A binder for this site on a bacterial ArsR family transcriptional regulator has to reconcile two kinds of chemistry. Nonpolar side chains lie among acidic and basic ones across helices and loops, and covering the former risks stripping water from the latter. The candidates below are variants of a nanobody directed at this surface. All structures and effects on binding described here come from a predictive model, not from experiment.

The target sequence is: MPGYDQLIAEHLRLTILRCLDDQPDYALNESLLLDLVERFGFAPSQDRLATQLAWLAEQGLIGLGGPAQCRVATLTRRGQDVAKGRAHAPGVKRPRPGETAWA

The starting nanobody, which is the first lead, is: QVQLVESGGGLVQAGGSLRLSCAASGFIRNIPLMAWYRQAPGKQRELVAAIHVFGDTSYADFVKGRFTISRGNAKNTVYLQMNSLSVEDTAVYYCATGEYGRRGTFKDYWGQGTQVTVSS

Co-folded model of the target and the binder:
């Protein structure tokens, strides 16, 4: 299925940033993120989620900290701007006007 | 598990419009995206548009705002509104989706396709 895997990654990355943006402290551990992205129809393995978090951290969109078994992702200022559509990061799905409402 | 059935294809003159429909049935848990692909004769199958279960959309660059992907009321039907069609849009259009299993195994699901023919 040409391009589907990258398309999934782009949408999952945006979903991760939005989940973090919804938190009072802009942070979630990997286990909670896995549960939350499943509510949006994604079912990544824990390794696939960890790969996406590492990629997002490399781009400066999140910070990763804590022990390897319980990493905490924290949204950066730039990550928030990308999540809200105020900036663009290649490899993250660009929000369209009117598509930012989450339940 | 998942069955996809396309409809709405046909013959249309350049500048015209068509609306494609895709009905999904079966077990669709853990499928975050539904997509439209197209394949012209002698070309590789290419992504046209995709829609996330909660409404986020993506489009190929060649769409240039002419097509709109949307979901139906029951979220088991996906539409592709195609406007300002040109002869370059002539292709078989496929509804498609995919899922990853717990072992990371990818499984895709394709409809049979619906022919779109744009005459000059």
């Amino acid at each position: 299925m040409p391009g589907y895997d990258q398309l999934i990654a782009e949408h999952l990355r945006l979903t991760i940033l939005r989940c973090l943006d919804d938190q009072p402290d802009y942070a979630l551990n990997e286990s909670l993120l896995l549960d939350l992205v499943e509510r949006f129809g994604f079912a990544p393995s824990q390794d696939r989620l960890a790969t996406q978090l590492a990629w997002l951290a490399e781009q400066g969109l999140i910070g990763l900290g804590g022990p390897a078994q319980c990493r905490v992702a924290t949204l950066t200022r730039r990550g928030q701007d990308v999540a809200k559509g105020r900036a663009h990061a290649p490899g993250v799905k660009r929000p369209r006007p009117g598509e930012t409402a989450w339940a | 598990q998942v069955q996809l059935v396309e409809s709405g294809g046909g013959l249309v003159q350049a500048g015209g419009s068509l609306r494609l429909s895709c009905a999904a049935s079966g077990f669709i848990r853990n499928i975050p995206l539904m997509a439209w692909y197209r394949q012209a004769p002698g070309k590789q199958r290419e992504l046209v548009a995709a829609i996330h279960v909660f409404g986020d959309t993506s489009y190929a660059d060649f769409v240039k705002g002419r097509f709109t992907i949307s979901r139906g009321n029951a979220k088991n039907t996906v539409y592709l509104q195609m406007n300002s069609l040109s002869v370059e849009d002539t292709a078989v259009y496929y509804c498609a989706t995919g899922e990853y299993g717990r072992r990371g195994t990818f499984k895709d699901y394709w409809g049979q396709g619906t022919q779109v023919t744009v005459s000059s």

Numbering is sequential along each chain and follows no antibody scheme.

The first candidate, S58D in CDR2, is predicted to be harmful. The binder's Ser58 hydrogen-bonds to target His11, whereas the aspartate variant cannot be placed reliably on the target. A short carboxylate may be poorly accommodated here.

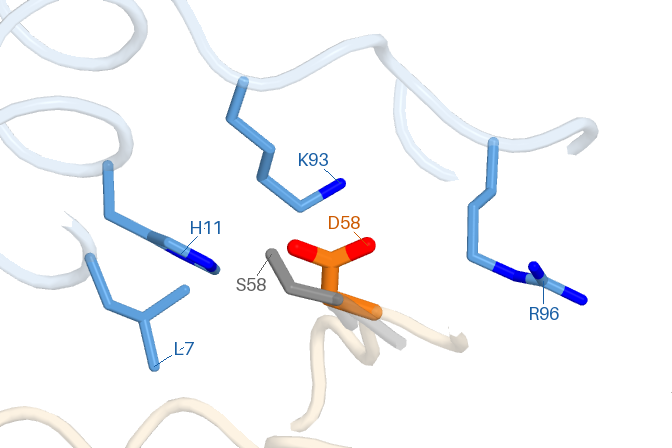
S58D is shown near target Leu7, His11, Lys93 and Arg96, with the old side chain gray, the new one orange and target residues blue. Only one of the repeated predictions is pictured each time, with dashes for its possible hydrogen bonds; a bond that most other predictions lack is treated as absent in the text.

H52S with G98K is predicted to be very helpful, and this candidate becomes the current lead. In CDR2, His52 touches target Phe42 and hydrogen-bonds to the Phe40 backbone; Ser52 instead rests against target His11 in a shifted pose. In CDR3, Lys98 keeps the backbone hydrogen bond to target Tyr4, lies along Met1 and Tyr4, and forms a salt bridge with Asp5. Lysine's nonpolar stem and charged tip plausibly suit this patch, although neither substitution is tested alone.

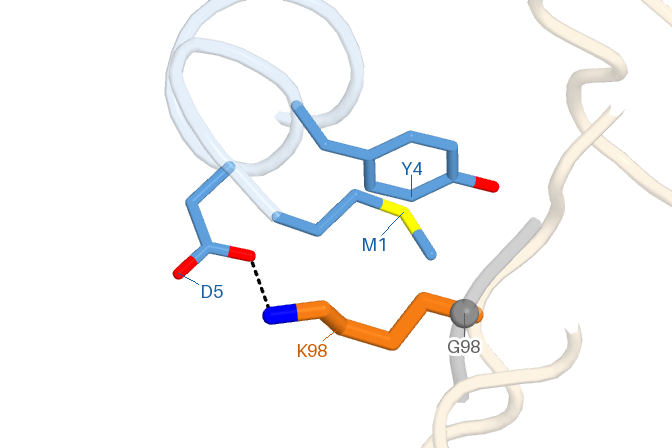
G98K is shown with target Met1, Tyr4 and Asp5.

On this new background, S58R is predicted to be harmful. Where the serine only grazes the target, arginine contacts target Leu7 and pairs with Glu10. However, binder Asp56 now lies near target Glu99, and their repulsion may offset the gain.

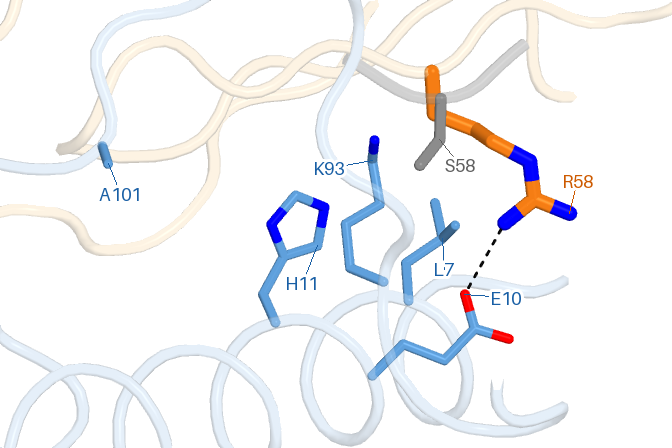
S58R appears among target Leu7, Glu10, His11 and Lys93.

Combining D56I with K98L is predicted to be very harmful. The binder gives up its salt bridges to target Arg18 and Asp5, and no dependable pose emerges. The lost charges may be responsible, but their contributions cannot be separated.

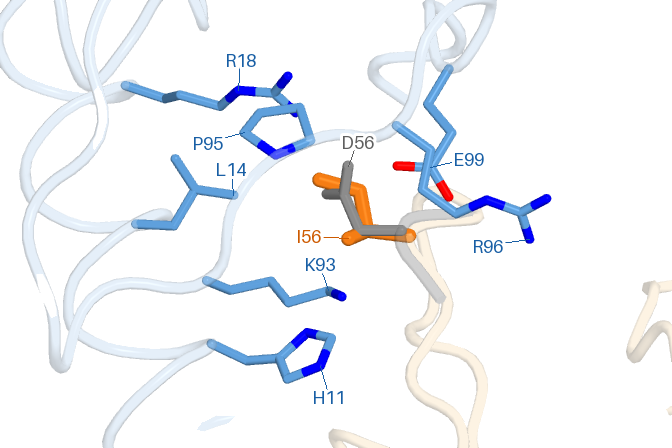
D56I is drawn with target Leu14, Arg18, Lys93 and Glu99.

The pair D56M and R103E is predicted to be harmful. Met56 exchanges the salt bridge to target Arg18 for packing against Leu14, Pro95 and Glu99, while CDR3 position 103 makes no lasting contact in either form. The pose shifts, separating binder Ser52 from target His11 and binder Phe54 from target Thr15, which may outweigh the new contacts.

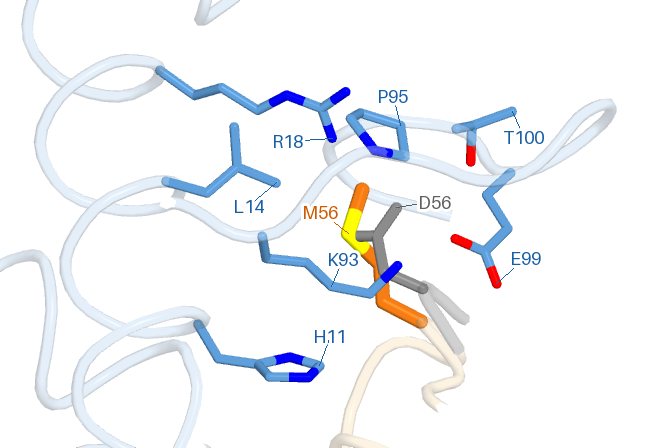
D56M is shown beside target Leu14, Arg18, Pro95 and Glu99.

For P32V with Y109W, the predicted effect is very harmful. In CDR1, Val32 meets target Ile8, Gly41 and Phe42 as proline does, and CDR3 residue 109 still only brushes target Met1. These local contacts do not explain the result, though others are lost nearby, including that of binder Leu33 with target His11.

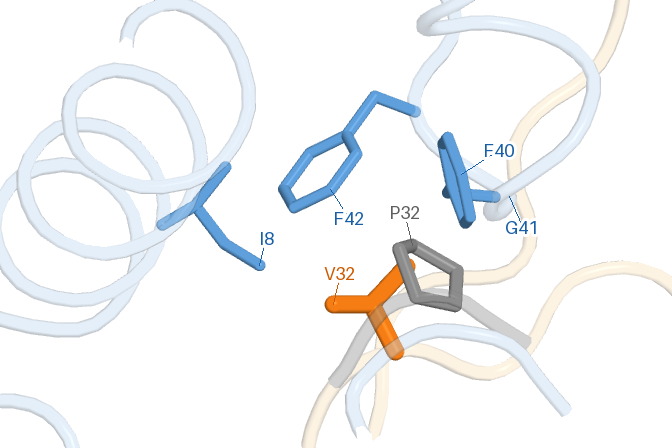
P32V is shown with target Ile8, Phe40, Gly41 and Phe42.

The single CDR1 substitution L33T is predicted to be very harmful. Leu33 nestles against Tyr4, Leu7, Ile8 and His11 on one face of a target helix. Threonine retains only the Ile8 contact and the backbone hydrogen bond to Tyr4, and the pose moves. It is probably too short and polar to cover this face.

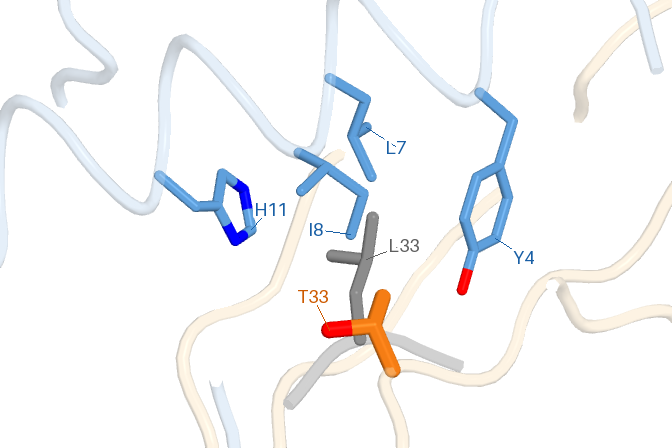
L33T faces target Tyr4, Leu7, Ile8 and His11.

A candidate carrying L33W and F54I is predicted to be very harmful. Trp33 reaches the same helix residues as leucine, while Ile54 in CDR2 keeps target Phe40 but loses Thr15. The binder shifts and sheds neighboring contacts, which could reflect the bulky indole, the missing phenyl ring or both.

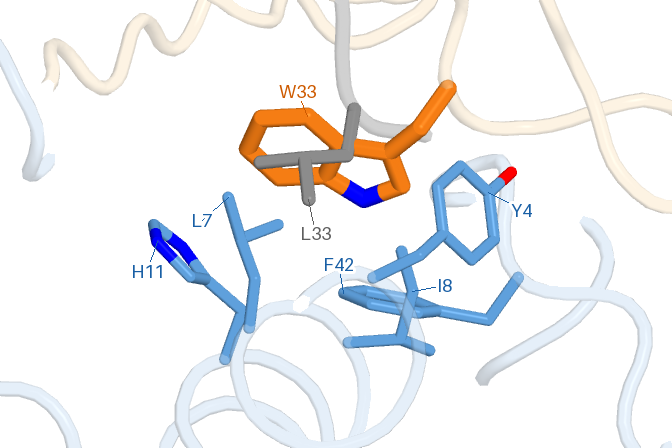
L33W is drawn with target Tyr4, Leu7, Ile8, His11 and Phe42.

Together, T57I and T97R are predicted to be very harmful. In the current lead, the backbone of CDR2 Thr57 hydrogen-bonds to target Lys93, and CDR3 Thr97 hydrogen-bonds to target Tyr4. The variant has no reliable placement, perhaps because one or both sites need a small polar residue.

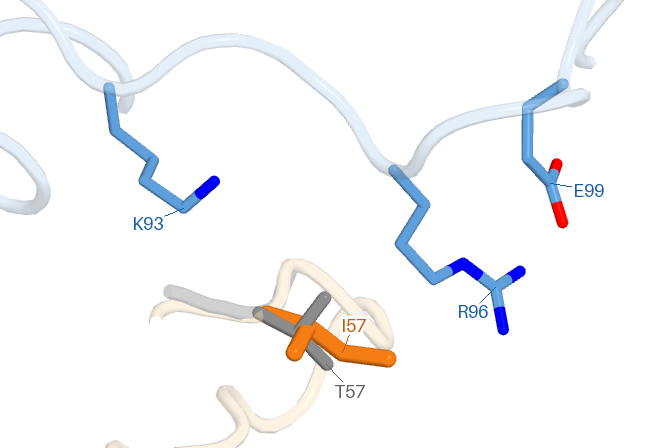
T57I appears beside target Lys93, Arg96 and Glu99.

P32A is predicted to be helpful and is carried into the current lead. Ala32 stays against target Gly41 and Phe42 but releases Ile8, while Arg102 in CDR3 gains a salt bridge to target Asp35. A small residue without proline's ring or valine's branch may let the binder settle more favorably.

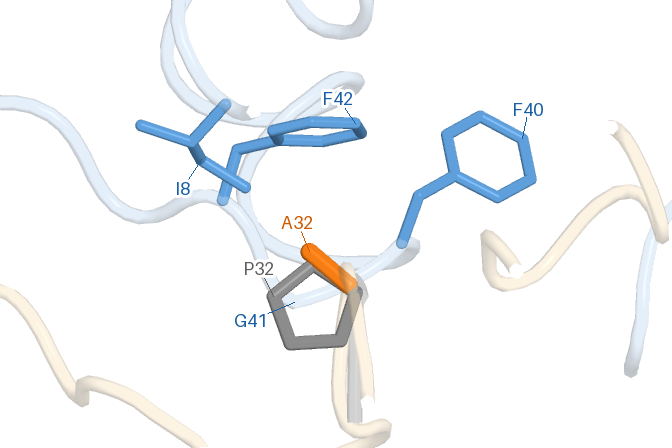
P32A is shown with target Ile8, Phe40, Gly41 and Phe42.

Introducing N30R with T97M is predicted to be very harmful. Asn30 in CDR1 touches target Phe40 and hydrogen-bonds to the Arg39 backbone, and methionine lacks the hydroxyl that Thr97 can offer target Tyr4. The variant's pose is too uncertain to show which change matters.

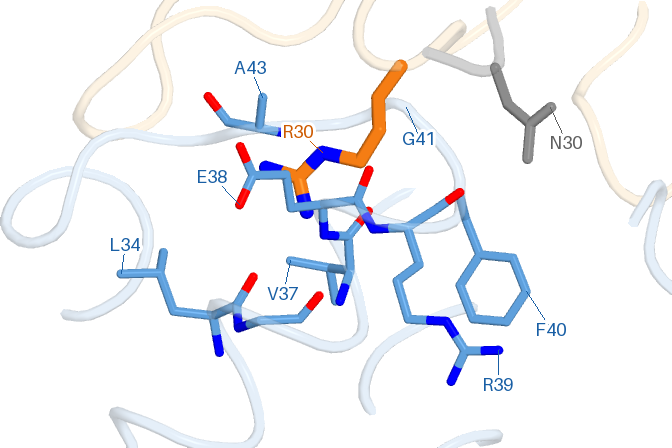
N30R is laid onto the earlier design's pose near target Glu38, Arg39 and Phe40.

When N30R is paired with K98R, the predicted effect is harmful. Arg30 keeps target Phe40 but loses the bond to Arg39. Arg98 still pairs with target Asp5, yet loses the Met1 contact and the backbone bond to Tyr4, and hydrogen bonds from binder Thr97 and Tyr100 also disappear. Conserving a charge need not conserve the geometry around it.

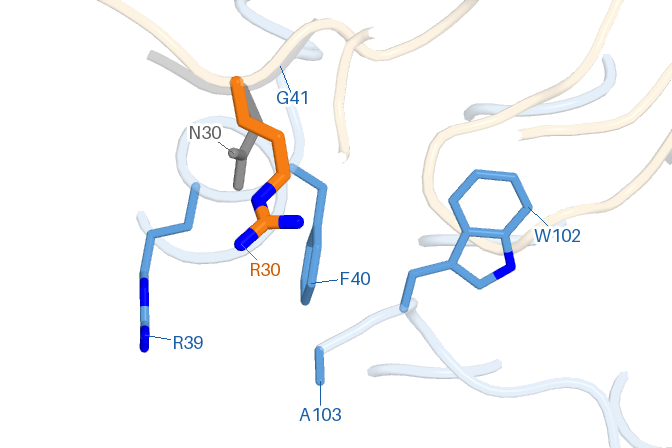
N30R is drawn with target Arg39, Phe40, Gly41 and Trp102.

The CDR3 substitutions R102K and D108M are predicted to be very harmful. Binder Arg102 lies on target Leu34 and bridges Asp35 and Glu38, while binder Asp108 touches target Met1. The variant yields no trustworthy pose. Lysine may span the acidic pair less well than a broad guanidinium group, although D108M could equally contribute.

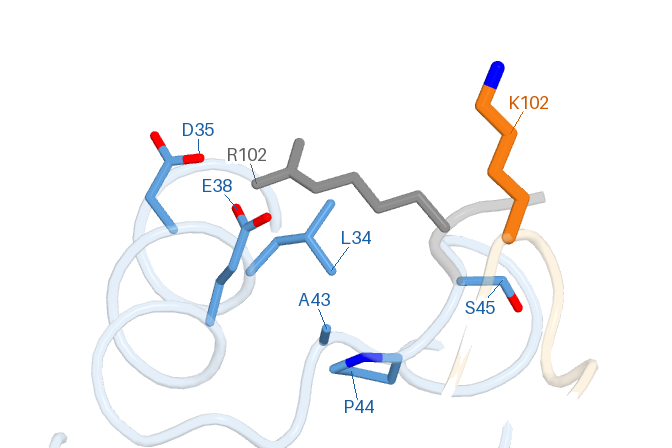
R102K is laid onto the earlier design's pose beside target Leu34, Asp35 and Glu38.

In CDR2, S52T with D56N is predicted to be very harmful. Threonine adds a methyl group where Ser52 meets target His11, and asparagine removes the charge that pairs Asp56 with target Arg18. Crowding or an uncompensated loss of the salt bridge could be responsible, but the variant cannot be positioned well enough to tell.

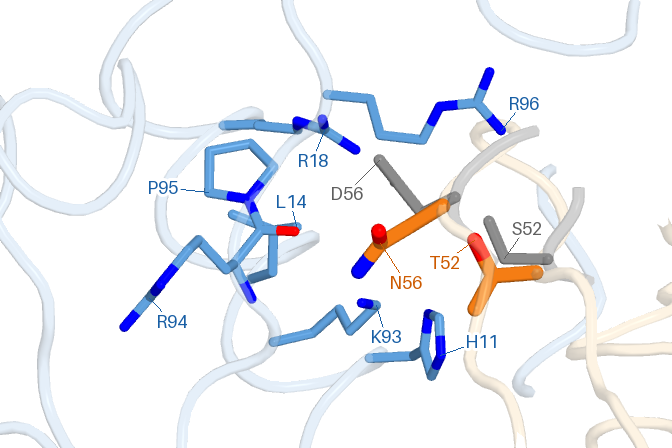
D56N and S52T are laid onto the earlier design's pose near target His11, Leu14, Arg18 and Lys93.

Y100F with G104K, both in CDR3, is predicted to be very harmful. Tyr100 hydrogen-bonds to target Asp5 and contacts Ile8 and Arg48, whereas phenylalanine meets only Ile8 and Phe42. Gly104 skims target Ser45, Lys104 finds no stable partner, and binder Arg102 loses its salt bridge to target Asp35. The missing hydroxyl and the loss of glycine's flexibility are both plausible causes.

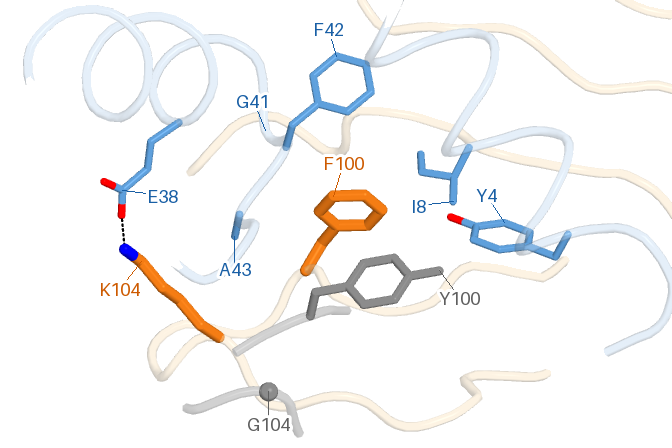
Y100F and G104K appear near target Ile8, Glu38 and Phe42, with the old binder laid onto the new pose.

On its own, L33Y is predicted to be very harmful. Tyrosine keeps leucine's helix contacts and even adds a hydrogen bond to target His11. However, the pose shifts, binder Asn30 and Ala32 lose contacts, and binder Asp56 approaches the like-charged target Glu99. As with tryptophan, a large ring seems to fit only at its neighbors' expense.

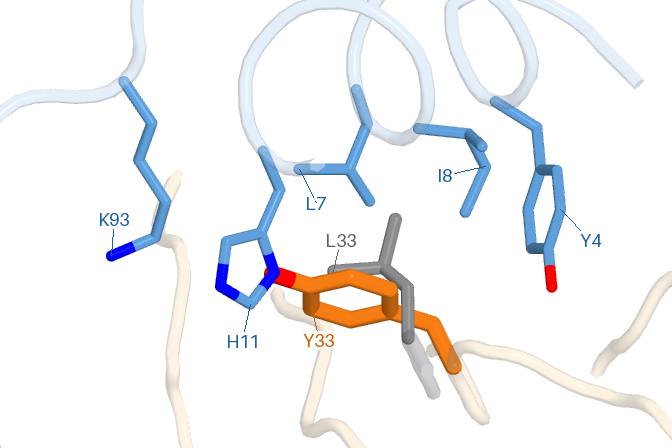
L33Y is shown against target Tyr4, Leu7, Ile8 and His11.

The combination of D56L and S58E is predicted to be helpful and becomes the current lead. Leu56 gives up the salt bridge to target Arg18 and lies against Lys93, Pro95 and Glu99. Where serine scarcely reaches the target, Glu58 contacts target Leu7, hydrogen-bonds to His11 and pairs with Lys93, despite the nearby negative charge of Glu10. Binder Thr57 also gains hydrogen bonds to target Glu99, and binder Phe54 meets target Trp102, although binder Asn30 and Ser52 each lose a contact. Glutamate may reach partners that aspartate cannot, while leucine may sit more easily beside target Glu99, but neither substitution can take the credit alone.

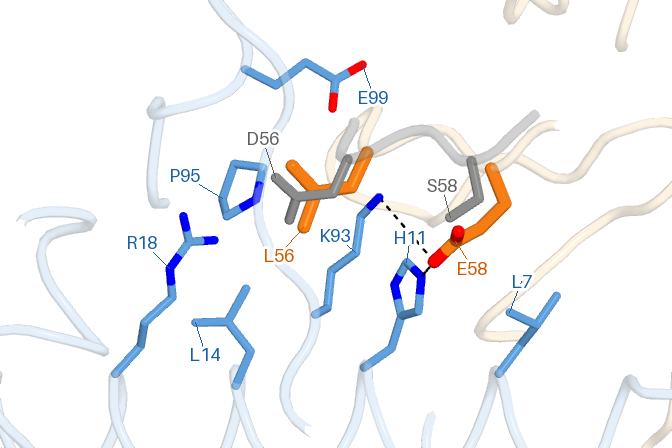
D56L and S58E are drawn with target Leu7, His11, Arg18, Lys93, Pro95 and Glu99.

This candidate is the best overall. It carries P32A, H52S, D56L, S58E and G98K, is predicted to be far better than the starting nanobody, and has a confidently modelled interface.

The final sequence is: QVQLVESGGGLVQAGGSLRLSCAASGFIRNIALMAWYRQAPGKQRELVAAISVFGLTEYADFVKGRFTISRGNAKNTVYLQMNSLSVEDTAVYYCATKEYGRRGTFKDYWGQGTQVTVSS

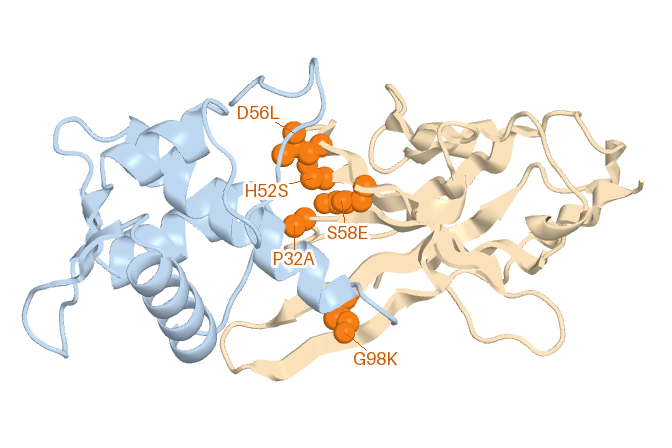
The whole final complex is shown with the target pale blue, the binder pale orange and the side chains that differ from the start as orange spheres.

The predictions favor a binder that closely covers the target's N-terminus and first helix. Binder position 33 is best served by a medium-sized aliphatic residue, leucine, with a small alanine beside it at 32. Lys98 supplies both packing and a partner for target Asp5, supported by hydrogen bonds from binder Thr97 and Tyr100, while framework Tyr37 and Trp110 cover target Met1. Binder Arg102 engages the target's acidic Asp35 and Glu38. In CDR2, the favored arrangement has a small serine at 52, an aromatic ring at 54, a hydrogen-bonding threonine at 57, and leucine at 56 together with glutamate at 58.

The predictions disfavor threonine or a large aromatic ring at binder position 33, and aspartate or arginine at 58 while Asp56 is present. Less directly, the paired substitutions argue against removing the hydroxyls at 57, 97 and 100, or treating lysine and arginine as interchangeable at 98 and 102. On this target, an added contact has to be weighed against whatever it displaces elsewhere in the interface.